Designing an antibody Fv against a DUF2470 domain-containing protein

Target, a DUF2470 domain-containing protein: MKKLSEDDKDGIIEHMNSDHPDAVLLYLRHYAKLPLSESGVIVDVEENEIKVKATIRNKNSGELKNAMVVIPLIRRVETIKEAEHVMVEMFLAAKKALEV

Starting Fv, numbered sequentially along each chain: VH: QVQLVQSGAEVKKPGASVKVSCKASGYTSTYKYLSWVRQAPGQGIEWMGWINLNSGDTNYAQKVQGRVTMTTDRSTSTAYMDLRSLRSDDTAVYYCARKERLYNESIGRLILMFVWGQGTTVTVSS VL: DVVMTQSPLSLPVTLGQPASISCRSSQSLLGSYGINLLNWFQQRPGQSPRRLIYKVSNRDSGVPDRFSGSGSGTDFTLKISRVEAEDVGFYYCMQSLQGPWTFGGGTKVEIK

A model of the two together, with the target as the first chain:
């Protein structure tokens, strides 16, 4: 099957982390069901999932901790254009679901 | 920090082969590609090819296609470049290099690095 | 293959003065997100190269702010605002838009 190049993945990662950290946070809160997430940094992109280093507040202790979180994409992507489309779609759906 | 440590210098005769190793130490991330380049004396840098460290898939520069084999041993975190049918114009410093994705917890950021090995001098002379 | 052409090949500079290195590619380096995939490397005498600049103008970690990059499409420039003794060595541009990654011929910076 066709795959994203490593340069494509780097481009997606850098774009999302620099320009759309709000989207990454909503992915954690909505798709990963981690409502206490404070921030996230995408560290890897594959055709059907992204990996995020999340900073999450512990409900009981209040302590912040980092965790690696895998977030499935709603569809497989094989190009940057497809990845952009899917990530926008996921962002808008998460915004609507979380009423933000 | 990720370091790429290469095998030592080699002196070879025309027609022989050389196998250069490149061992990664320190943190290894999800980044999957490693490139081999070379630099002949007084010349610029020439790309030789790359290998996907996970799948073993390779892509070679046309100038060395048919004479080069790149492999990896994941158990030792070591990549190899084997160049056959050596000739005097293969005399060069050979480098392995790769991108690395390093999450730095202290600053909460992903750092995109470009890491080079120290180089391996291969001399081909009669 | 994408051909990368650097000028000048040799650049003697007075300590403390600016230096400018040009790089031209045989085709546009414009990639995704409107970003040009042009890199600059420094190779100090007896050392392996290190990356200075990526995506035209982004300094790598630990690179002093006297190094800056600019340009787009096929024409790119590396500038050193005030050359220091430690800046002596070779400088290479490299395109990473497509394989094979290709390098410019290099520019030797030296103190005159």
């Amino acid at each position: 099957m066709k795959k994203l190049s490593e340069d494509d993945k780097d481009g997606i990662i850098e774009h999302m982390n620099s320009d759309h950290p709000d989207a990454v946070l909503l992915y954690l809160r909505h798709y990963a069901k981690l409502p206490l997430s404070e921030s996230g940094v995408i560290v890897d992109v594959e055709e059907n999932e992204i990996k995020v280093k999340a900073t999450i507040r512990n409900k009981n202790s209040g302590e912040l901790k980092n965790a690696m979180v895998v977030i499935p994409l709603i569809r497989r992507v094989e190009t940057i254009k497809e990845a952009e489309h899917v990530m926008v779609e996921m962002f808008l759906a998460a915004k609507k679901a979380l009423e933000v | 920090q990720v370091q790429l440590v290469q095998s030592g210098a080699e002196v070879k005769k025309p027609g022989a082969s050389v196998k250069v190793s490149c061992k990664a130490s320190g943190y290894t991330s999800t980044y999957k590609y490693l490139s081999w380049v070379r630099q002949a004396p007084g010349q610029g840098i020439e790309w030789m090819g790359w290998i996907n460290l996970n799948s073993g898939d390779t892509n070679y520069a046309q100038k060395v296609q048919g004479r080069v084999t790149m492999t990896t041993d994941r158990s030792t975190s070591t990549a190899y470049m084997d160049l056959r049918s050596l000739r005097s114009d293969d005399t060069a410093v050979y480098y392995c290099a790769r991108k690395e994705r390093l999450y730095n917890e202290s600053i909460g950021r992903l750092i995109l690095m470009f890491v080079w090995g120290q180089g391996t001098t291969v001399t081909v002379s009669s | 293959d994408v051909v990368m052409t650097q000028s000048p090949l040799s650049l003697p500079v007075t300590l403390g003065q600016p230096a400018s290195i040009s790089c031209r590619s045989s085709q546009s380096l414009l990639g995704s997100y409107g970003i040009n995939l042009l890199n600059w490397f420094q190779q100090r005498p007896g050392q392996s190269p290190r990356r200075l600049i990526y995506k035209v103008s982004n300094r790598d970690s630990g690179v002093p702010d006297r190094f800056s990059g600019s340009g787009s499409g096929t024409d790119f420039t590396l500038k050193i605002s005030r050359v220091e003794a430690e800046d002596v060595g070779f400088y290479y541009c490299m395109q990473s838009l497509q394989g094979p990654w290709t390098f410019g011929g290099g520019t030797k910076v030296e103190i005159k």

All structures and all gains, losses and ties in affinity described here were computed, not measured.

1. Introducing Y to R at VH position 31, R to H at VH 101, Y to K at VL 33 and S to N at VL 96 sharply decreased predicted affinity. In the starting design, VH R101 had formed salt bridges with target E6, D10 and D44, and VL Y33 had covered a patch around target H15 and I80. Losing either could have been costly, but the candidate could not be placed reliably, and no single mutation could be blamed. The starting Fv remained the working design.

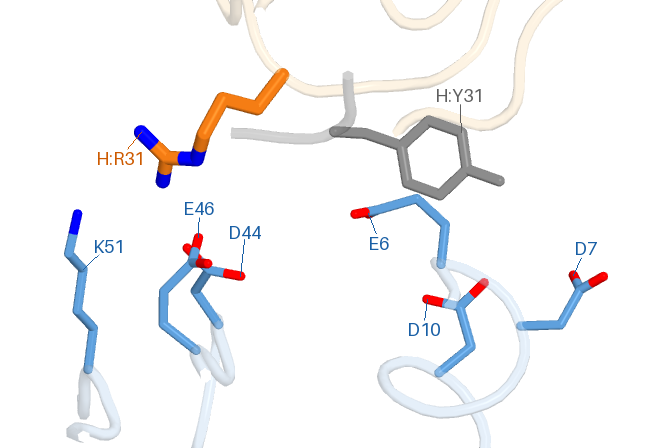
Y to R at VH 31, overlaid on the earlier pose, with the old side chain gray, the new one orange and target residues including E6, D10 and D44 blue. Only one of the repeated predictions is pictured each time, with dashes for its possible hydrogen bonds; the description keeps to bonds found in a majority of the models.

2. The binder bearing K to Q at VH position 99, V to A at VL 56 and D to A at VL 60 was predicted to stick far worse than the working design. VH K99 had paired with target D7 and D10, while neither VL residue had steadily touched the target. With no trustworthy structure for the rejected candidate, the cause stayed open.

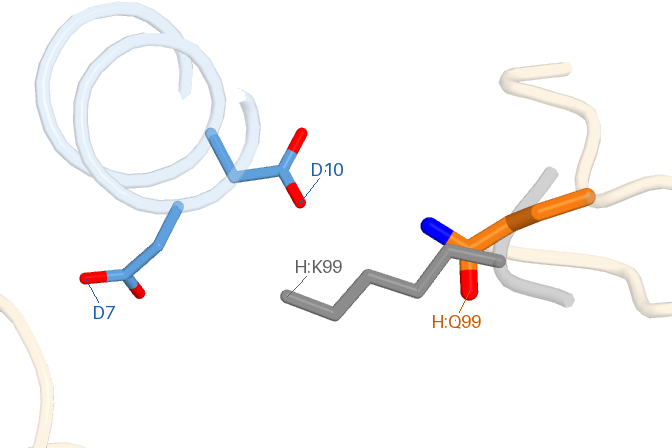
K to Q at VH 99, with target D7 and D10.

3. Checked in silico, T to S at position 30, Y to W at 31, Y to T at 103 and L to K at 110, all in VH, looked like a large downgrade and were dropped. VH Y103 and L110 had both rested against V43 on a target strand. A smaller side chain and a charged one may have suited that nonpolar surface poorly, but the binding mode was uncertain and the effects inseparable.

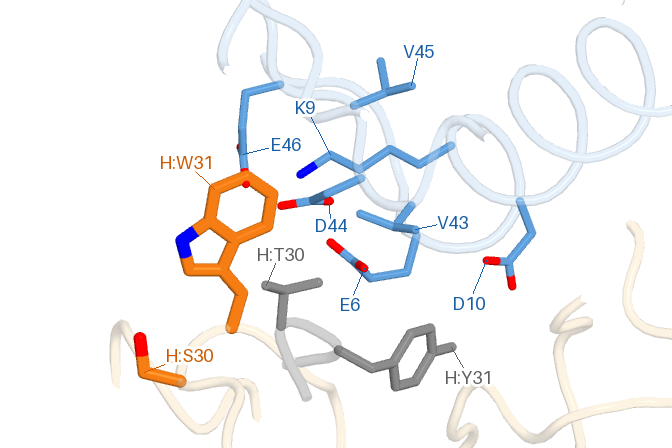
Y to W at VH 31 and T to S at VH 30, overlaid on the earlier pose near target E6, V43 and D44.

4. For the candidate with Y to F at VL position 33, predicted affinity was similar to the working design's. The ring still lay against target G11, I12, H15 and I80 but lost its contact and hydrogen bond with E84, while VL W101 gained a hydrogen bond to target D7. The hydroxyl therefore seemed dispensable, although Y was retained.

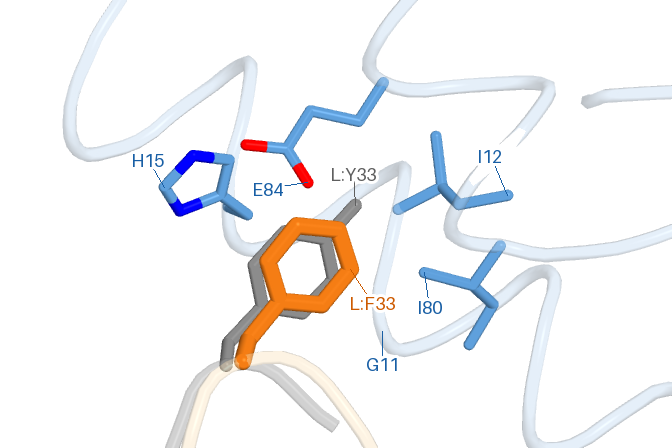
Y to F at VL 33, with target G11, I12, H15, I80 and E84.

5. Changing Y to T at VH position 33 produced tighter predicted binding and gave a new working design. The tyrosine had pressed against target E6, whereas the threonine only grazed it. An unfavorable approach between the positive charges of VH K32 and target K9 also disappeared. The smaller side chain may have let the loop settle more comfortably.

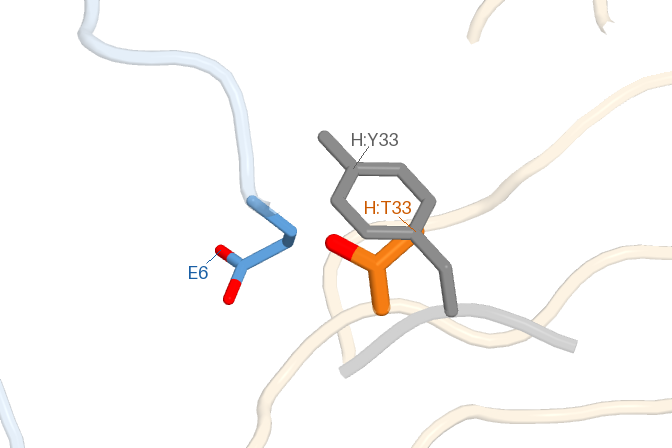
Y to T at VH 33, with target E6.

6. Against the working design, the candidate with S to R at VL position 96 lost heavily on predicted affinity and was discarded. The serine had just brushed target D7. Arginine can pair with aspartate, yet no dependable complex emerged, perhaps because so long a side chain had no room there.

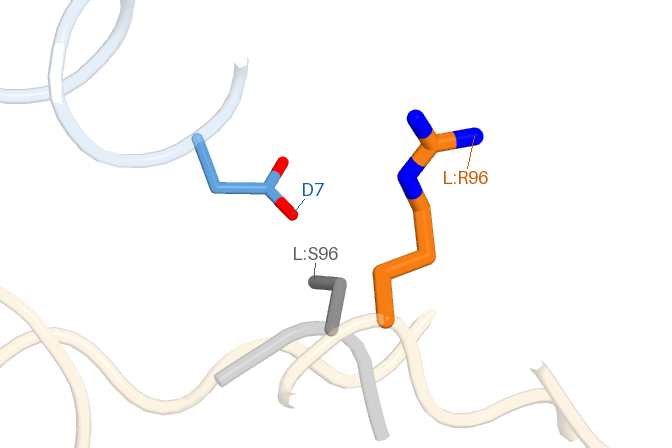
S to R at VL 96, with target D7.

7. Introducing Y to V at VH position 31 and P to T at VL 100 increased predicted affinity, and both were kept. VH V31 still touched target E6, and VL 100 made no lasting target contact before or after. The backbones of VH K32 and T33 and the T33 side chain now hydrogen-bonded to E6, although VH L112 left target E14. This closer fit around E6 plausibly explained the gain, but neither mutation was tested alone.

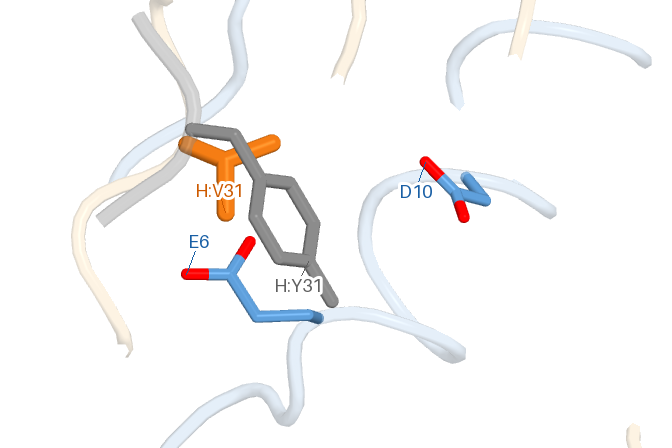
Y to V at VH 31, with target E6 and D10.

8. The binder bearing R to Y at VH position 101, Y to N at VH 103 and S to A at VL 32 was expected to stick far worse than the working design and was set aside. Tyrosine could not supply the charge that VH R101 had offered target E6, D10 and D44, and asparagine lacked the ring that had covered target V41, V43 and K53. VL S32 had touched target I80. Any explanation remained tentative because the candidate had no reliable placement.

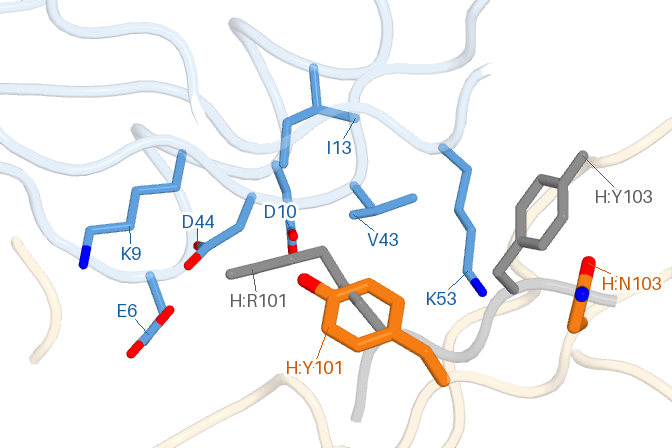
R to Y at VH 101 and Y to N at VH 103, overlaid on the earlier pose near target E6, D10, V43, D44 and K53.

9. In silico, T to S at VH position 30, with S to F at VL 32, Y to S at VL 33 and S to V at VL 96, looked like a large downgrade and was not adopted. VL F32 reached target I12, H15, M16, A83 and E84, but VL S33 held only H15. VL V96 could not keep the serine's hydrogen bond to target D7. VH 30 lost its bond to the target V43 backbone, and VH T33 its bonds to E6. The new packing apparently did not repay these losses.

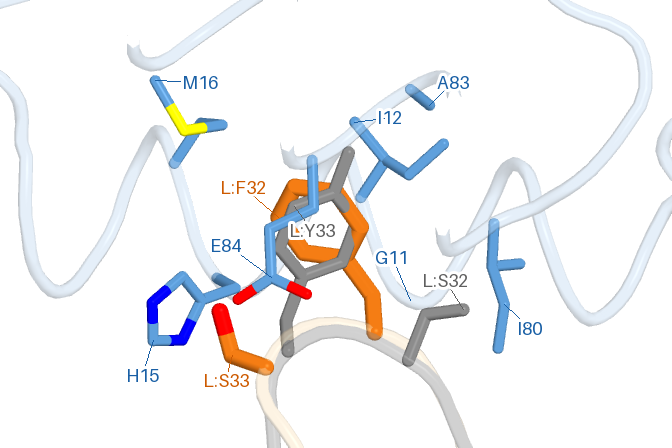
Y to S at VL 33 and S to F at VL 32, with the old binder overlaid on the new pose near target I12, H15, I80 and E84.

10. With D to E at VH position 57, L to V at VH 110 and G to K at VL 31, predicted affinity was higher, and the candidate became the working design. VH E57 preserved a salt bridge with target K3, and VH V110 stayed against target V43. VL K31 added a salt bridge with target D8, where glycine had made no stable contact. That pairing was a plausible contributor, though VH R101 also gained a hydrogen bond to the target E6 backbone and no mutation was isolated.

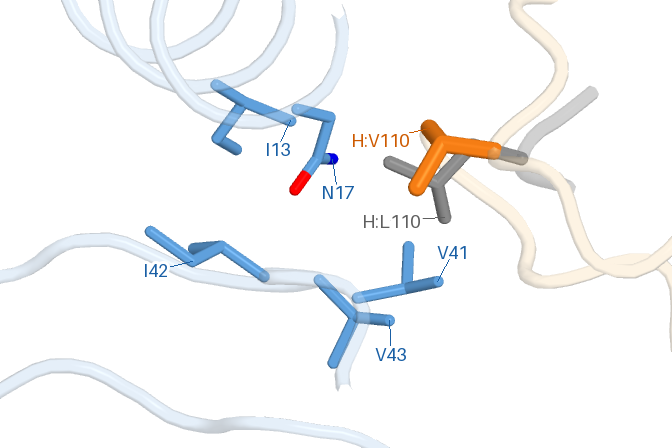
L to V at VH 110, with target I13, V41 and V43.

11. Combining K to S at VH position 32, Y to R at VL 33 and S to T at VL 96 produced looser predicted binding, so the working design stood. VH S32 hydrogen-bonded to target E6 but gave up the lysine's salt bridges with D44 and E46. VL R33 paired with target E84 but left G11 and I80, while VL T96 kept the bond to target D7. The lost salt bridges and ring contacts probably outweighed the additions.

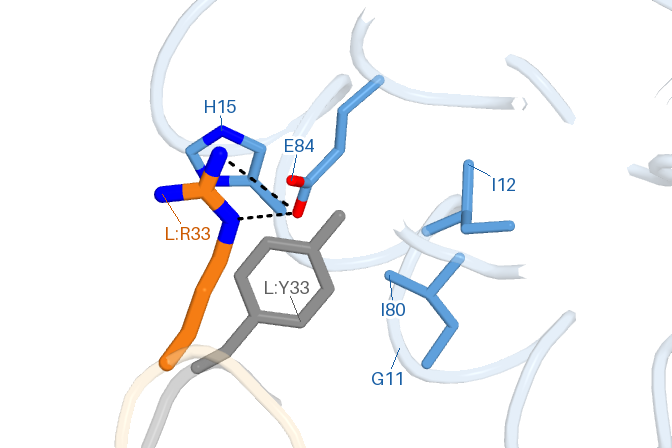
Y to R at VL 33, with target G11, H15, I80 and E84.

12. Against the working design, the candidate with K to Q at VH position 99 roughly tied on predicted affinity and was not taken up. Hydrogen bonds to target D7 and D10 replaced the salt bridges, suggesting that a neutral polar group sufficed. This mutation alone therefore seemed unlikely to explain candidate 2, although the surrounding sequence had since changed.

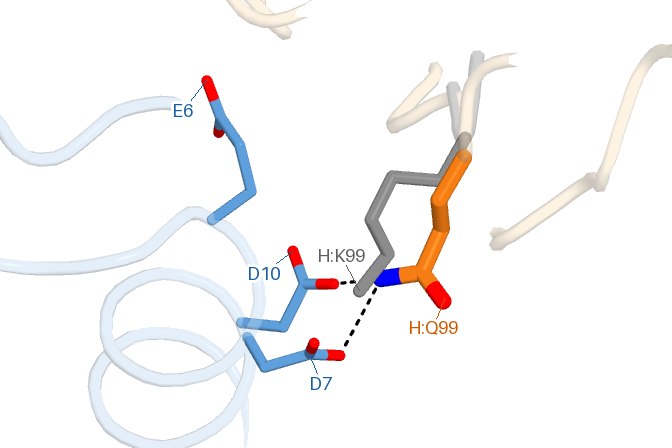
K to Q at VH 99, with target E6, D7 and D10.

13. Introducing K to Q at position 99, S to T at 106, G to D at 108 and M to G at 113, all in VH, increased predicted affinity, and all were carried forward. VH Q99 hydrogen-bonded to target D7, VH D108 took over the salt bridge with target K53 from VH E105, and VH V110 gained contact with target I13. VH 106 and 113 made no persistent target contact. The loop may have seated better, but the contacts did not single out a cause.

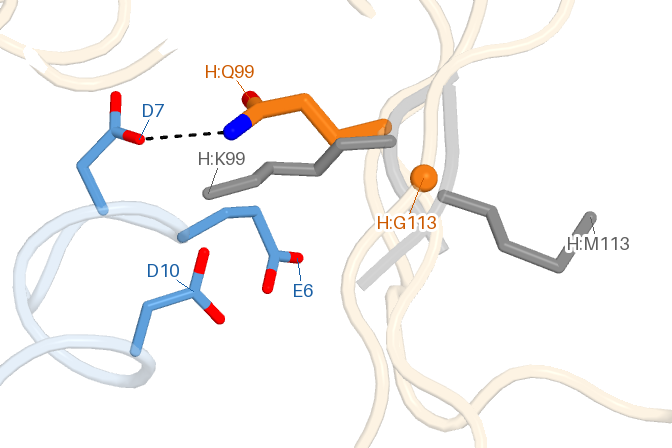
K to Q at VH 99 and M to G at VH 113, with target E6, D7 and D10.

14. The binder bearing E to S at VH position 57, I to L at VL 35, L to D at VL 37 and G to R at VL 99 was predicted to stick far worse and was rejected. VL R99 formed salt bridges with target D7 and D10, but VL D37 put a negative charge beside D7, and VH S57 lost the pairing with target K3. VH T30 and V31 also lost contacts. Repulsion and a disturbed fit may have overwhelmed the new salt bridges.

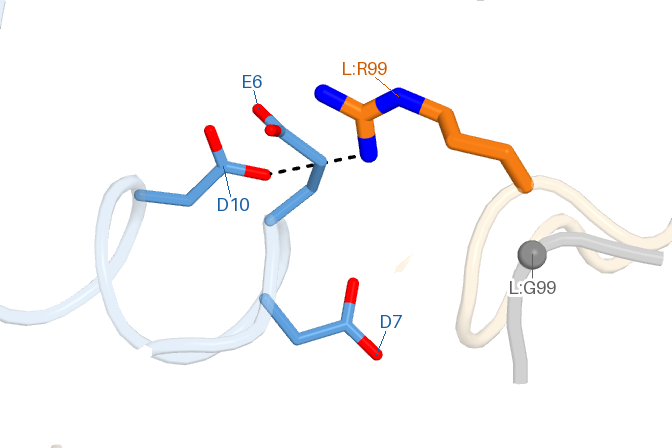
G to R at VL 99, with the old binder overlaid on the new pose near target E6, D7 and D10.

15. Checked computationally, V to N at VH position 31, Y to L at VH 103 and Y to W at VL 33 looked like a large downgrade and were dropped. VH N31 still met target E6, while VH L103 no longer reached target V41. VL W33 left target G11 and hydrogen-bonded to H15 instead of E84. These modest shifts did not explain the size of the loss.

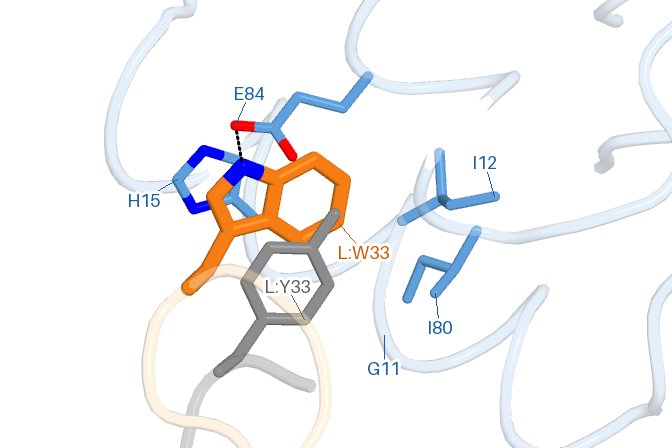
Y to W at VL 33, with target G11, I12, H15, I80 and E84.

16. For S to A at VL position 32, predicted affinity was similar to that of the working design, which kept its serine. Both small side chains lay against target I80, so the hydroxyl seemed unnecessary. In hindsight, this pointed to the VH mutations as the likelier problem in candidate 8.

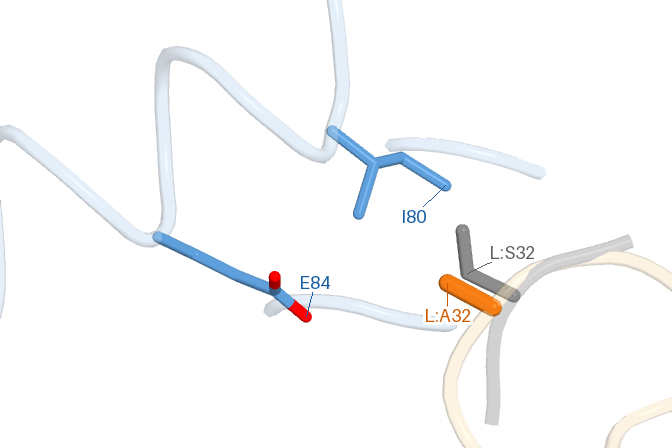
S to A at VL 32, with target I80 and E84.

Candidate 13 was the best overall, with a confidently modelled interface and far better predicted binding than the start. It had accumulated V31, T33, E57, Q99, T106, D108, V110 and G113 in VH, and K31 and T100 in VL.

Final design: VH: QVQLVQSGAEVKKPGASVKVSCKASGYTSTVKTLSWVRQAPGQGIEWMGWINLNSGETNYAQKVQGRVTMTTDRSTSTAYMDLRSLRSDDTAVYYCARQERLYNETIDRVILGFVWGQGTTVTVSS VL: DVVMTQSPLSLPVTLGQPASISCRSSQSLLKSYGINLLNWFQQRPGQSPRRLIYKVSNRDSGVPDRFSGSGSGTDFTLKISRVEAEDVGFYYCMQSLQGTWTFGGGTKVEIK

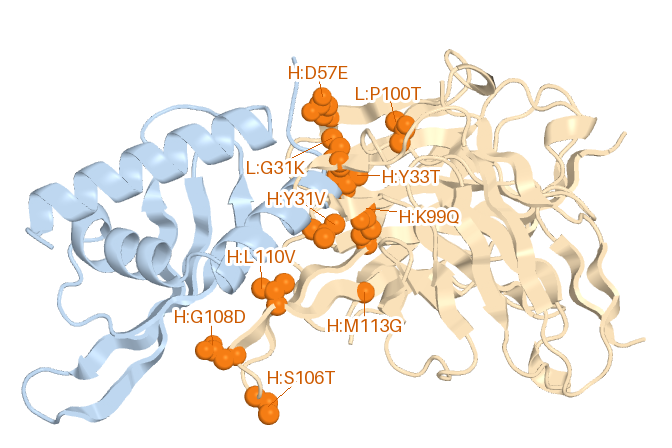
The final complex, with the target pale blue, the binder pale orange and side chains that differ from the start as orange spheres.

For this target, the predictions favored well-placed positive charges facing its acidic surface: VH R101 at target E6, D10 and D44, VH K32 at D44 and E46, and VL K31 and K55 at D8 and E14, respectively. Acidic VH E57 and D108 answered target K3 and K53. Compact residues at VH 31 and 33 accompanied hydrogen bonding around target E6, a small hydroxyl side chain at VL 96 suited target D7, and either K or Q served at VH 99.

On the less polar patches, the predictions favored Y at VH 103 and an aliphatic residue at VH 110 over target V43, with Y or F at VL 33 and a small neighbor at VL 32 near target I80. They argued most directly against arginine at VL 96. Replacing VH K32, R101 or Y103, removing the VL 33 ring and placing an acid at VL 37 also appeared best avoided, although each was seen only alongside other mutations.